The target is a Negativicutes transcriptional regulator containing an XRE-family HTH domain.

Target sequence, possibly a single domain: MRLKELRLRQNLNQKDIAKYINKTTQAYSLYERGERDPDSATLILLADFFDVSLDYLLGRTDQSKPTIPPVEKASGDLPQEALDRIEEFKDLMRLKYGKNQ

Starting antibody Fv, numbered sequentially along each chain: VH: EVQLQESGPSLVKPSQTLSLTCSVTGDSIISGSWSWIRKFPGNKLEYMGYISHDGYTDYHPSLKSRISITRDTSKNQHYLQLSSVTTEDTATYYCANLNGDYWGEGTLVTVSA VL: DIVLTQSPATLSVTPGDSVSLSCRASQSVESELHWYQQKSHESPRLLIKYATTLESGIPSRFSGSGSGTDFTLSINSVETEDFGMYFCQQQNQLPYTFGGGTKLEIK

In silico complex, binder last:
């Protein structure tokens, strides 16, 4: 997981990230060290905070943002980065809930 | 087991470029971040910079105008270049992976006319 | 740059004494403070990671405490192999920085 490098490259403090994800600084520190795995909701918040795809955050790709078609502009005023994150969240939900027939 | 070994000249003249190689065995350099650190006479350590798994580099600001860290992933090596050296650059140079606490043996480089 | 100030610069002790080495950061480094030992003609060796976690293979007479800006490395009952240089290092922000070191020497 690329938390430490993302934080260091942006010159961010651990406490600011912890506040955004509604966790203690100690809990975030354990995620950064790899001593505790964040749950899927926290992973999504971390990807949103750093403005990267979940695949990049987890180290599955070297591209920080996926090349995906924009979701239908029913969301109107959202910047493209927010639309990209919405699509990432949809894919995660399909993996979590989209099987079982 | 991961092993790191520094190589290069032990004597460099002022104004020349210092060039060192770190050879890594036991792990791929694309799996982590690899640092250069030097120890001056008088036992002071200085972090010089690193190169990460994706080629991103960070340099100590005091060295930024003179330092370059590069890599060759096919040889599993990374390199330090320090231009325009002076006698104040005389030090033992280490390559390291700080996350795993892997260090090379270090190589003394003397800058002298 | 985050400046790490170590004190004392030199600490002279007799084997069996217990000692504490100080490291102070110019701004918070949270828990991202590590302690290294370096003996003559050797590479640095990690002792304590994340301020308080003893590295595997390091004797339990070593311990670390602190967070934020004030950190302490403690050695309970110094042994003859413990003499050498001790450095703190922060990895909370780039560039990484080392403290100036404390020399632990025999009295």
């Amino acid at each position: 997981m690329r938390l430490k490098e993302l934080r260091l490259r942006q010159n961010l403090n651990q406490k600011d990230i912890a506040k955004y994800i509604n966790k203690t600084t100690q809990a975030y520190s354990l995620y950064e060290r790899g001593e505790r795995d964040p749950d899927s909701a926290t992973l999504i918040l971390l990807a949103d905070f750093f403005d990267v795809s979940l695949d990049y955050l987890l180290g599955r790709t070297d591209q920080s943002k996926p090349t995906i078609p924009p979701v239908e502009k029913a969301s109107g005023d959202l910047p493209q980065e927010a639309l990209d994150r919405i699509e990432e969240f949809k894919d995660l939900m399909r993996l979590k809930y989209g099987k079982n027939q | 087991e991961v092993q790191l070994q520094e190589s290069g000249p032990s004597l460099v003249k002022p104004s020349q470029t210092l060039s060192l190689t770190c050879s890594v065995t036991g792990d791929s350099i694309i799996s982590g971040s690899w640092s250069w650190i030097r120890k001056f006479p008088g036992n002071k350590l200085e972090y010089m910079g690193y190169i990460s798994h994706d080629g991103y580099t960070d340099y100590h600001p005091s060295l930024k105008s003179r330092i370059s860290i590069t890599r060759d992933t096919s040889k599993n090596q990374h390199y330090l270049q320090l231009s325009s050296v002076t006698t104040e650059d005389t030090a033992t140079y280490y390559c390291a992976n700080l996350n795993g606490d892997y260090w090379g043996e270090g190589t003394l480089v003397t800058v002298s006319a | 740059d985050i400046v790490l100030t170590q004190s004392p610069a030199t600490l002279s002790v007799t084997p069996g004494d217990s000692v504490s080495l100080s490291c102070r950061a110019s701004q918070s480094v949270e828990s991202e403070l590590h302690w290294y030992q370096q003996k003559s003609h050797e590479s640095p060796r990690l002792l304590i990671k994340y301020a308080t976690t003893l590295e595997s293979g390091i004797p339990s007479r070593f311990s670390g405490s602190g967070s934020g800006t004030d950190f302490t490395l403690s050695i309970n009952s110094v042994e003859t192999e413990d003499f050498g240089m001790y450095f703190c290092q922060q990895q909370n922000q780039l560039p990484y920085t080392f403290g100036g070191g404390t020399k632990l020497e025999i009295k």

None of these binders has been made or assayed; all structures and binding effects are computed predictions.

## Candidate 1

VL Tyr50 packs against target Arg33. How does VL Y50V compare with the baseline, our starting design?

Prediction: The mutation is deleterious. Valine still touches Arg33, but probably covers less of it than an aromatic ring does.

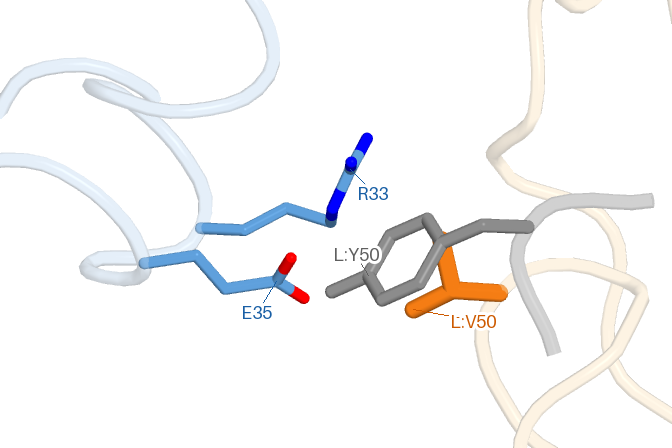
VL Y50V beside target Arg33 and Glu35, with the old side chain gray, the new one orange and target residues blue. Here and below, any dashes link polar atoms that lie close in one sampled model; the text counts only contacts that most of the models share.

## Candidate 2

VH Leu98, in CDR-H3, makes no consistent target contact. What does VH L98F do?

Prediction: It is strongly deleterious, and no reliable binding mode emerges. Lost contacts cannot explain this; the ring may crowd its surroundings.

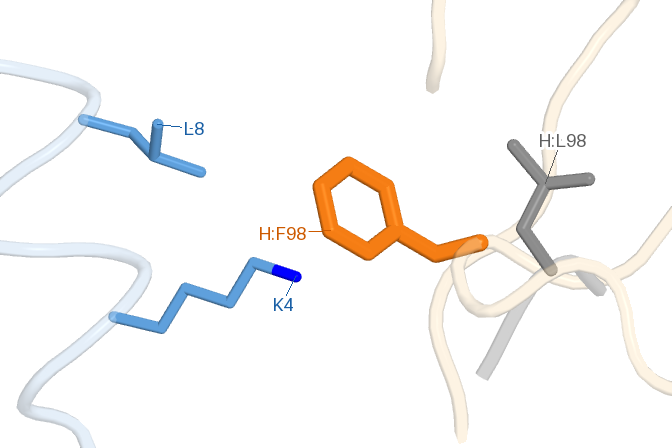
VH L98F overlaid on the baseline pose, near target Lys4 and Leu8.

## Candidate 3

VH Ser52 hydrogen-bonds to target Arg9. What follows from VH S52Y?

Prediction: The effect is strongly deleterious, leaving the complex uncertain. Tyrosine probably cannot place its hydroxyl where the short serine does.

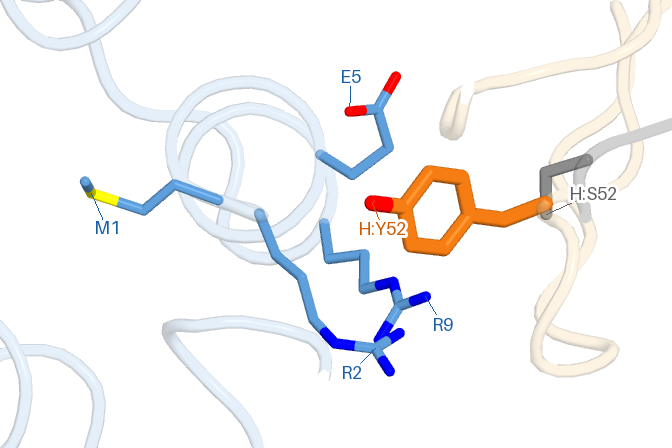
VH S52Y with target Arg2, Glu5 and Arg9.

## Candidate 4

VH Asp54 forms a salt bridge with target Arg9 and sits near the like-charged Glu5. VL Leu94 packs on target Leu8. How does VH D54Y / VL L94Y fare?

Prediction: The pair is strongly deleterious and yields no dependable pose. Either the lost charge or the added bulk could be responsible.

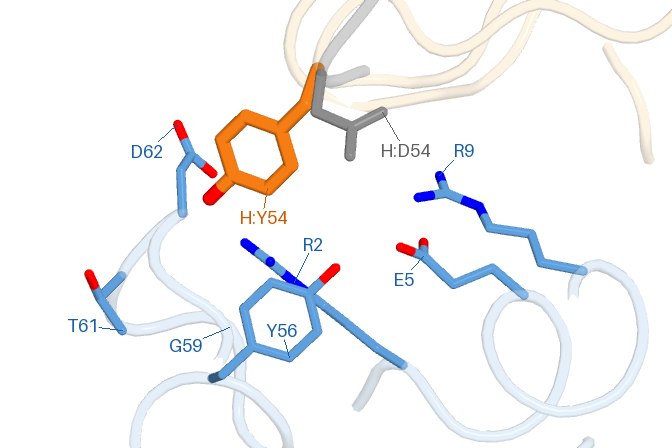
VH D54Y overlaid on the baseline pose, near target Glu5 and Arg9.

## Candidate 5

VL Glu32 hydrogen-bonds to target Gln14 and lies near the target's own Glu32. VL Gln93 hydrogen-bonds to target Asn13. What about VL E32Y/Q93H?

Prediction: This candidate is deleterious. VL Tyr32 packs on target Lys4, Gln14 and Arg33 and hydrogen-bonds to target Glu32. However, VL His93 only grazes Leu8 and Asn13, and VL Glu30 stops packing on Gln14. The losses may outweigh the gains.

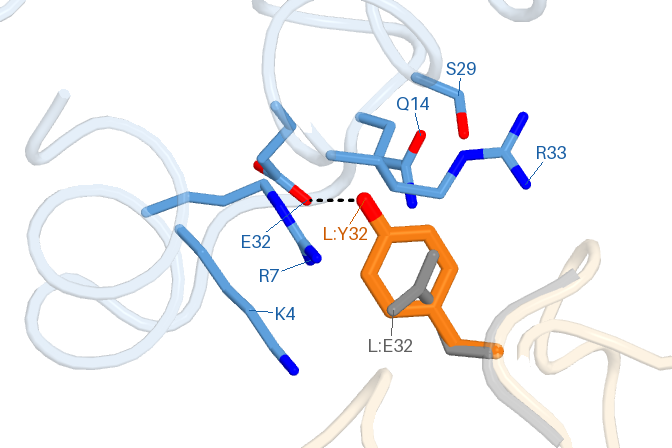
VL E32Y near target Lys4, Gln14, Glu32 and Arg33, with the old binder overlaid on the new pose.

## Candidate 6

VH Ser52 bonds to target Arg9, and VL Leu94 rests against target Leu8. What is the effect of VH S52A / VL L94F?

Prediction: It is strongly deleterious, with no credible docking. Alanine lacks the bonding hydroxyl and phenylalanine may fit poorly, but their effects cannot be separated.

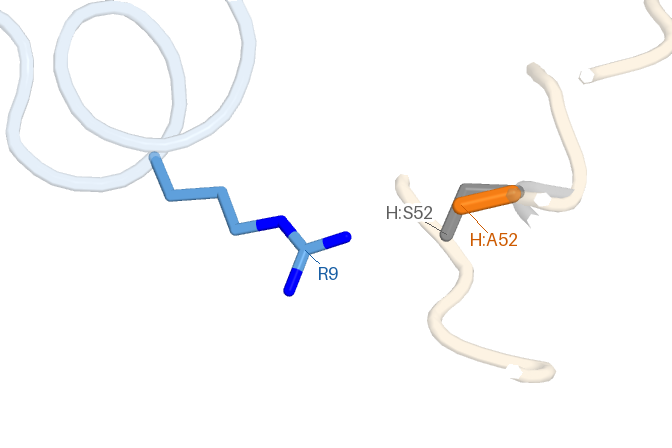
VH S52A overlaid on the baseline pose, beside target Arg9.

## Candidate 7

VH Ser52 and Asp54 both hold target Arg9, while VL Tyr50 covers target Arg33. How does VH S52A/D54E / VL Y50R compare?

Prediction: The trio is strongly deleterious, and the pose is unresolved. Plausibly, it disturbs the geometry around Arg9 while bringing a repelling charge toward Arg33.

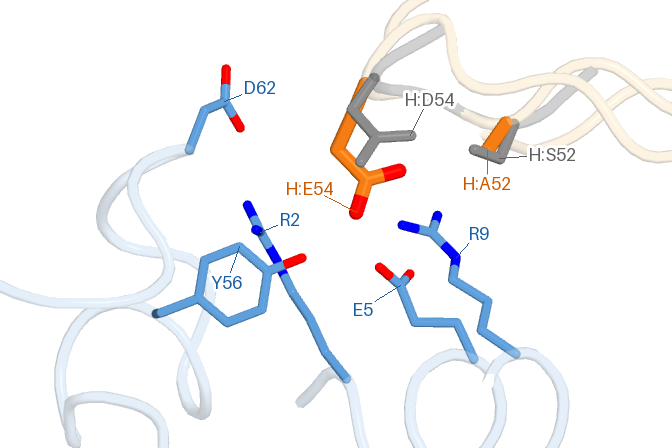
VH S52A/D54E overlaid on the baseline pose, near target Glu5 and Arg9.

## Candidate 8

VH Tyr56 packs on target Arg9, VL Glu32 bonds to target Gln14, and VL Leu94 meets target Leu8. What happens with VH Y56L / VL E32F/L94K?

Prediction: A strongly deleterious result follows, without a trustworthy complex. Losing the ring at Arg9 or putting charge against hydrophobic Leu8 could each contribute.

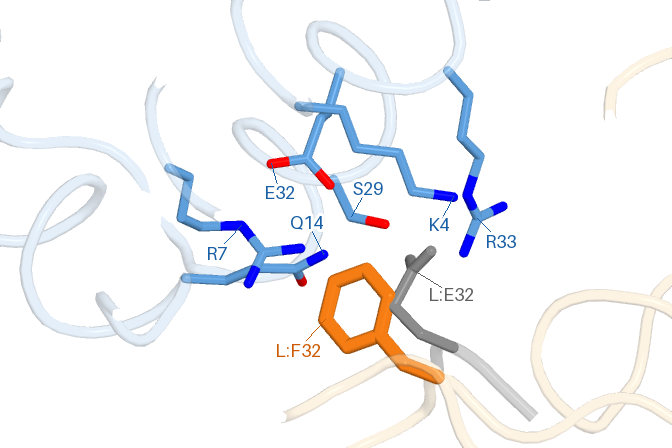
VL E32F overlaid on the baseline pose, near target Lys4, Gln14 and Glu32.

## Candidate 9

VH Tyr56 and VL Tyr50 pack on target Arg9 and Arg33, respectively. VL Asn92 hydrogen-bonds to target Arg7 through both backbone and side chain. How does VH Y56L / VL Y50L/N92D fare?

Prediction: The set is strongly deleterious, and its placement is uncertain. Removing two rings from arginines is a possible cause, though the aspartate may share the blame.

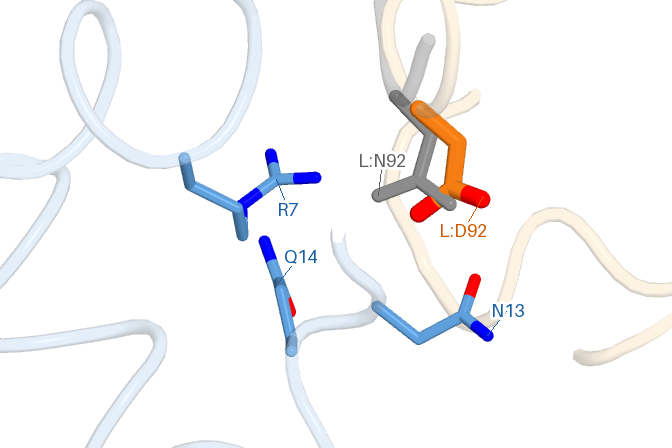
VL N92D overlaid on the baseline pose, near target Arg7, Asn13 and Gln14.

## Candidate 10

VL Glu32, Gln91 and Asn92 hydrogen-bond to target Gln14, Lys4 and Arg7, respectively. What does VL E32Q/Q91E/N92Y do?

Prediction: The combination is deleterious. VL Glu91 forms a salt bridge with Lys4, and VL Tyr92 keeps the backbone bond to Arg7 while engaging Asn13 and Gln14. VL Gln32 makes only glancing contacts, and VL Gln93 loses its Asn13 bond. These contacts do not clearly explain the decline.

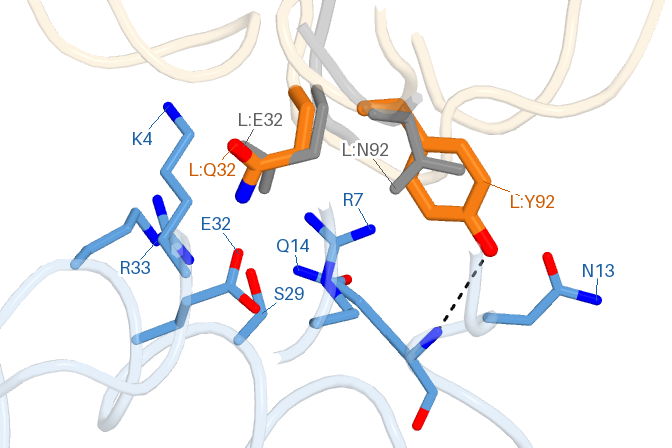
VL E32Q/N92Y with target Lys4, Arg7, Asn13 and Gln14.

## Candidate 11

VL Tyr50 lies against target Arg33, and VL Tyr96 against target Leu8. What comes of VL Y50I/Y96W?

Prediction: Together they are deleterious. Isoleucine still packs on Arg33, but tryptophan scarcely reaches Leu8. Both may fit less well than the tyrosines.

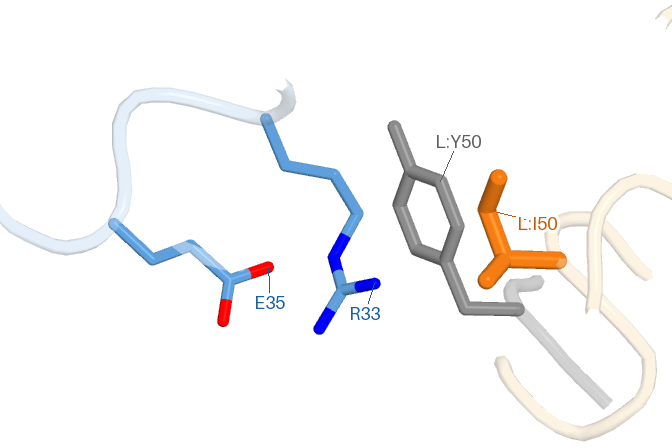
VL Y50I beside target Arg33 and Glu35.

## Candidate 12

VH Tyr56 packs against target Arg9. How does VH Y56W compare?

Prediction: The mutation is beneficial and enters the baseline. Tryptophan keeps the Arg9 contact, and its larger ring probably offers more surface for packing and cation–π attraction.

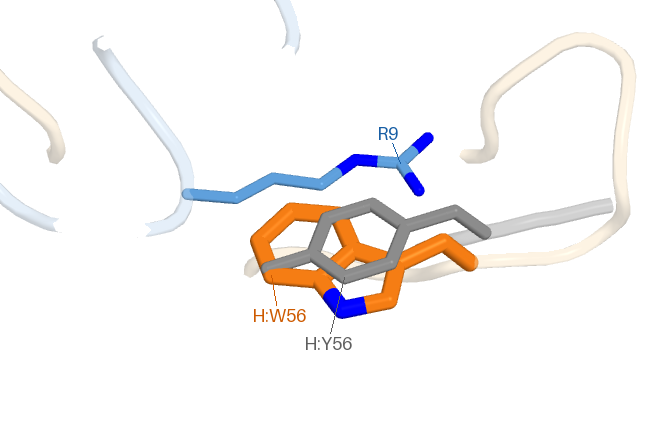
VH Y56W beside target Arg9.

## Candidate 13

VL Gln93 now hydrogen-bonds to target Asn13 and the Leu12 backbone, while VL Leu94 packs on target Leu8. What about VL Q93V/L94T?

Prediction: This pair is strongly deleterious. Valine loses both bonds and merely brushes Leu8 and Asn13. Threonine still meets Leu8, but its smaller, more polar side chain may suit it less.

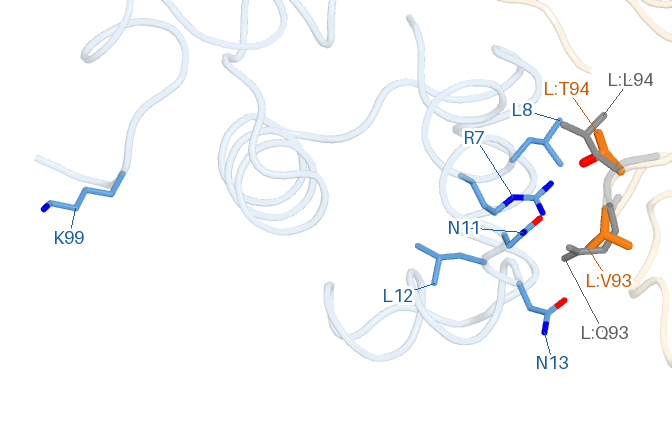
VL Q93V/L94T with target Leu8, Asn11, Leu12 and Asn13.

## Candidate 14

VH Asp54 pairs with target Arg9 near Glu5, and VL Tyr50 packs on target Arg33. What follows from VH D54S / VL Y50D?

Prediction: The outcome is strongly deleterious, with no convincing pose. Any relief of repulsion from Glu5 apparently cannot offset losing both a salt bridge and a ring.

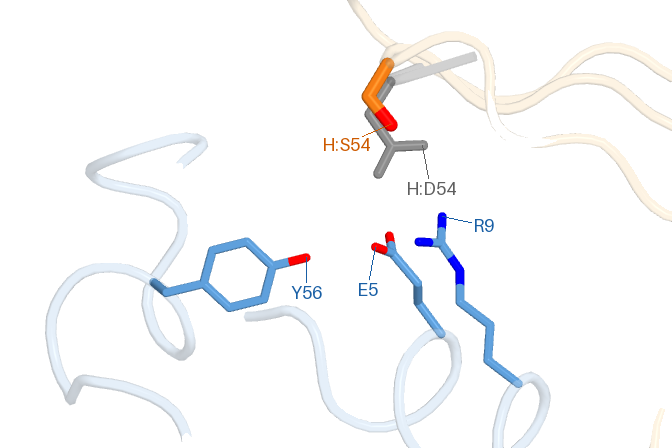
VH D54S overlaid on the baseline pose, near target Glu5 and Arg9.

## Candidate 15

VL Gln91 hydrogen-bonds to target Lys4, and VL Asn92 to target Arg7. How does VL Q91D/N92Y fare?

Prediction: The pair is beneficial and is carried forward. VL Asp91 packs on Lys4 and forms a salt bridge with it. VL Tyr92 retains the backbone bond to Arg7, packs on Arg7 and Gln14, and hydrogen-bonds to Asn13 and the Gln14 backbone. VL Gln93 switches its bonding to Asn11, and VL Glu32 loses its Gln14 bond.

Candidate 10 also carries Tyr92, so its different outcome may reflect the longer acid at VL 91, the glutamine at VL 32 or the earlier baseline.

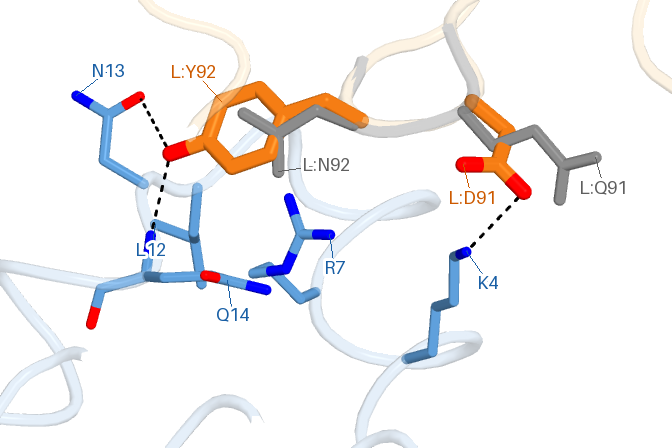
VL Q91D/N92Y with target Lys4, Arg7, Asn13 and Gln14.

## Candidate 16

VL Tyr92 engages target Arg7, Asn13 and Gln14. What does VL Y92R do?

Prediction: It is strongly deleterious. The backbone bond to Arg7 survives, but the ring's contacts vanish and two positive charges sit close together. This likely outweighs a new salt bridge between VL Glu32 and Arg7.

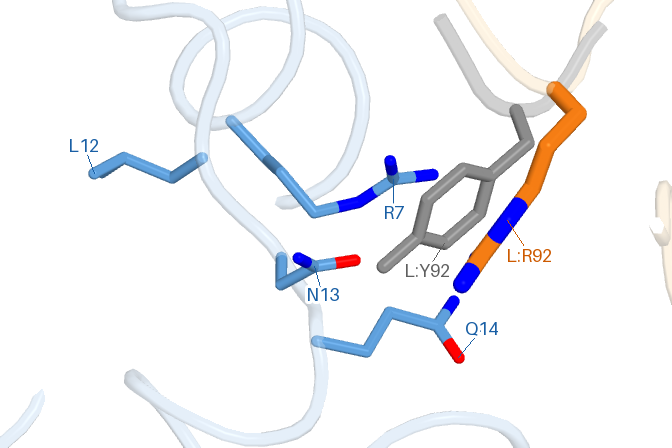
VL Y92R with target Arg7, Asn13 and Gln14.

## Candidate 17

VL Glu32 now forms salt bridges with target Lys4 and Arg33, while remaining near target Glu32. VL Gln93 bonds to target Asn11, and VL Tyr96 packs on target Leu8. How does VL E32N/Q93L/Y96F compare?

Prediction: The trio is beneficial and becomes the baseline. VL Asn32 makes only light contacts, giving up the salt bridges but also the repulsion. VL Leu93 packs on Asn11, VL Phe96 keeps the Leu8 contact, and VL Tyr92 adds packing on Asn13. Reduced repulsion and better packing may both help, but no single mutation can be credited.

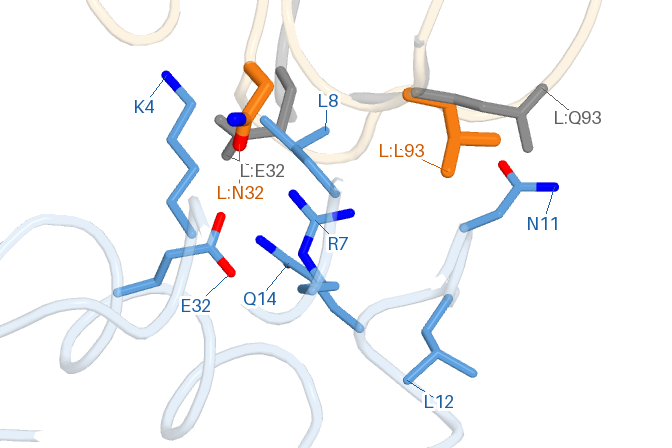
VL E32N/Q93L with target Lys4, Asn11, Gln14 and Glu32.

## The resulting design

Candidate 17 is the best overall, carrying VH Y56W and VL E32N/Q91D/N92Y/Q93L/Y96F. It is predicted to be strongly beneficial relative to the start, with a confidently modelled interface.

Final sequence: VH: EVQLQESGPSLVKPSQTLSLTCSVTGDSIISGSWSWIRKFPGNKLEYMGYISHDGWTDYHPSLKSRISITRDTSKNQHYLQLSSVTTEDTATYYCANLNGDYWGEGTLVTVSA VL: DIVLTQSPATLSVTPGDSVSLSCRASQSVESNLHWYQQKSHESPRLLIKYATTLESGIPSRFSGSGSGTDFTLSINSVETEDFGMYFCQQDYLLPFTFGGGTKLEIK

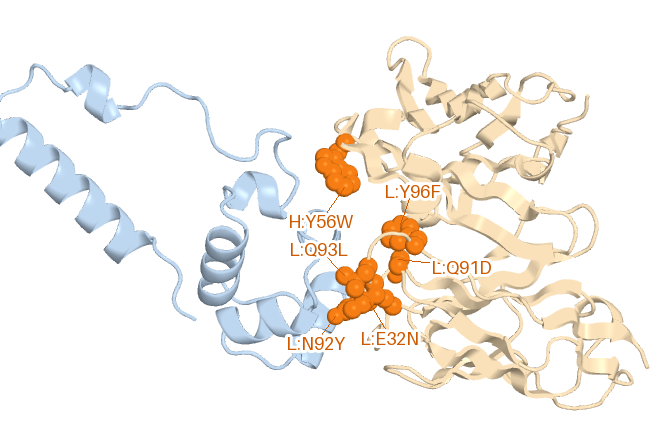
The final complex, with the target pale blue, the binder pale orange and mutated side chains as orange spheres.

## What the target asks of a binder

Around target Arg9, the predictions favor a small hydroxyl at VH 52, aspartate at VH 54 and a large aromatic at VH 56, preferably tryptophan. Nearby, VH His53 bonds to target Glu5. Target Arg33 favors tyrosine at VL 50, with VL Ser31 supplying a hydrogen bond.

In CDR-L3, they favor aspartate at VL 91 for target Lys4, and tyrosine at VL 92 for target Arg7, Asn13 and Gln14. Hydrophobic VL Leu94 and Phe96 suit target Leu8. Neutral VL Asn32 and VL Leu93 are supported only in combination with Phe96.

The predictions argue against arginine at VL 92, aromatic bulk at VH 52 or VH 98, and trading the arginine-facing rings for aliphatic side chains. Every candidate replacing VH Ser52, VH Asp54 or VL Leu94 is also predicted to be deleterious, though most carry other mutations too.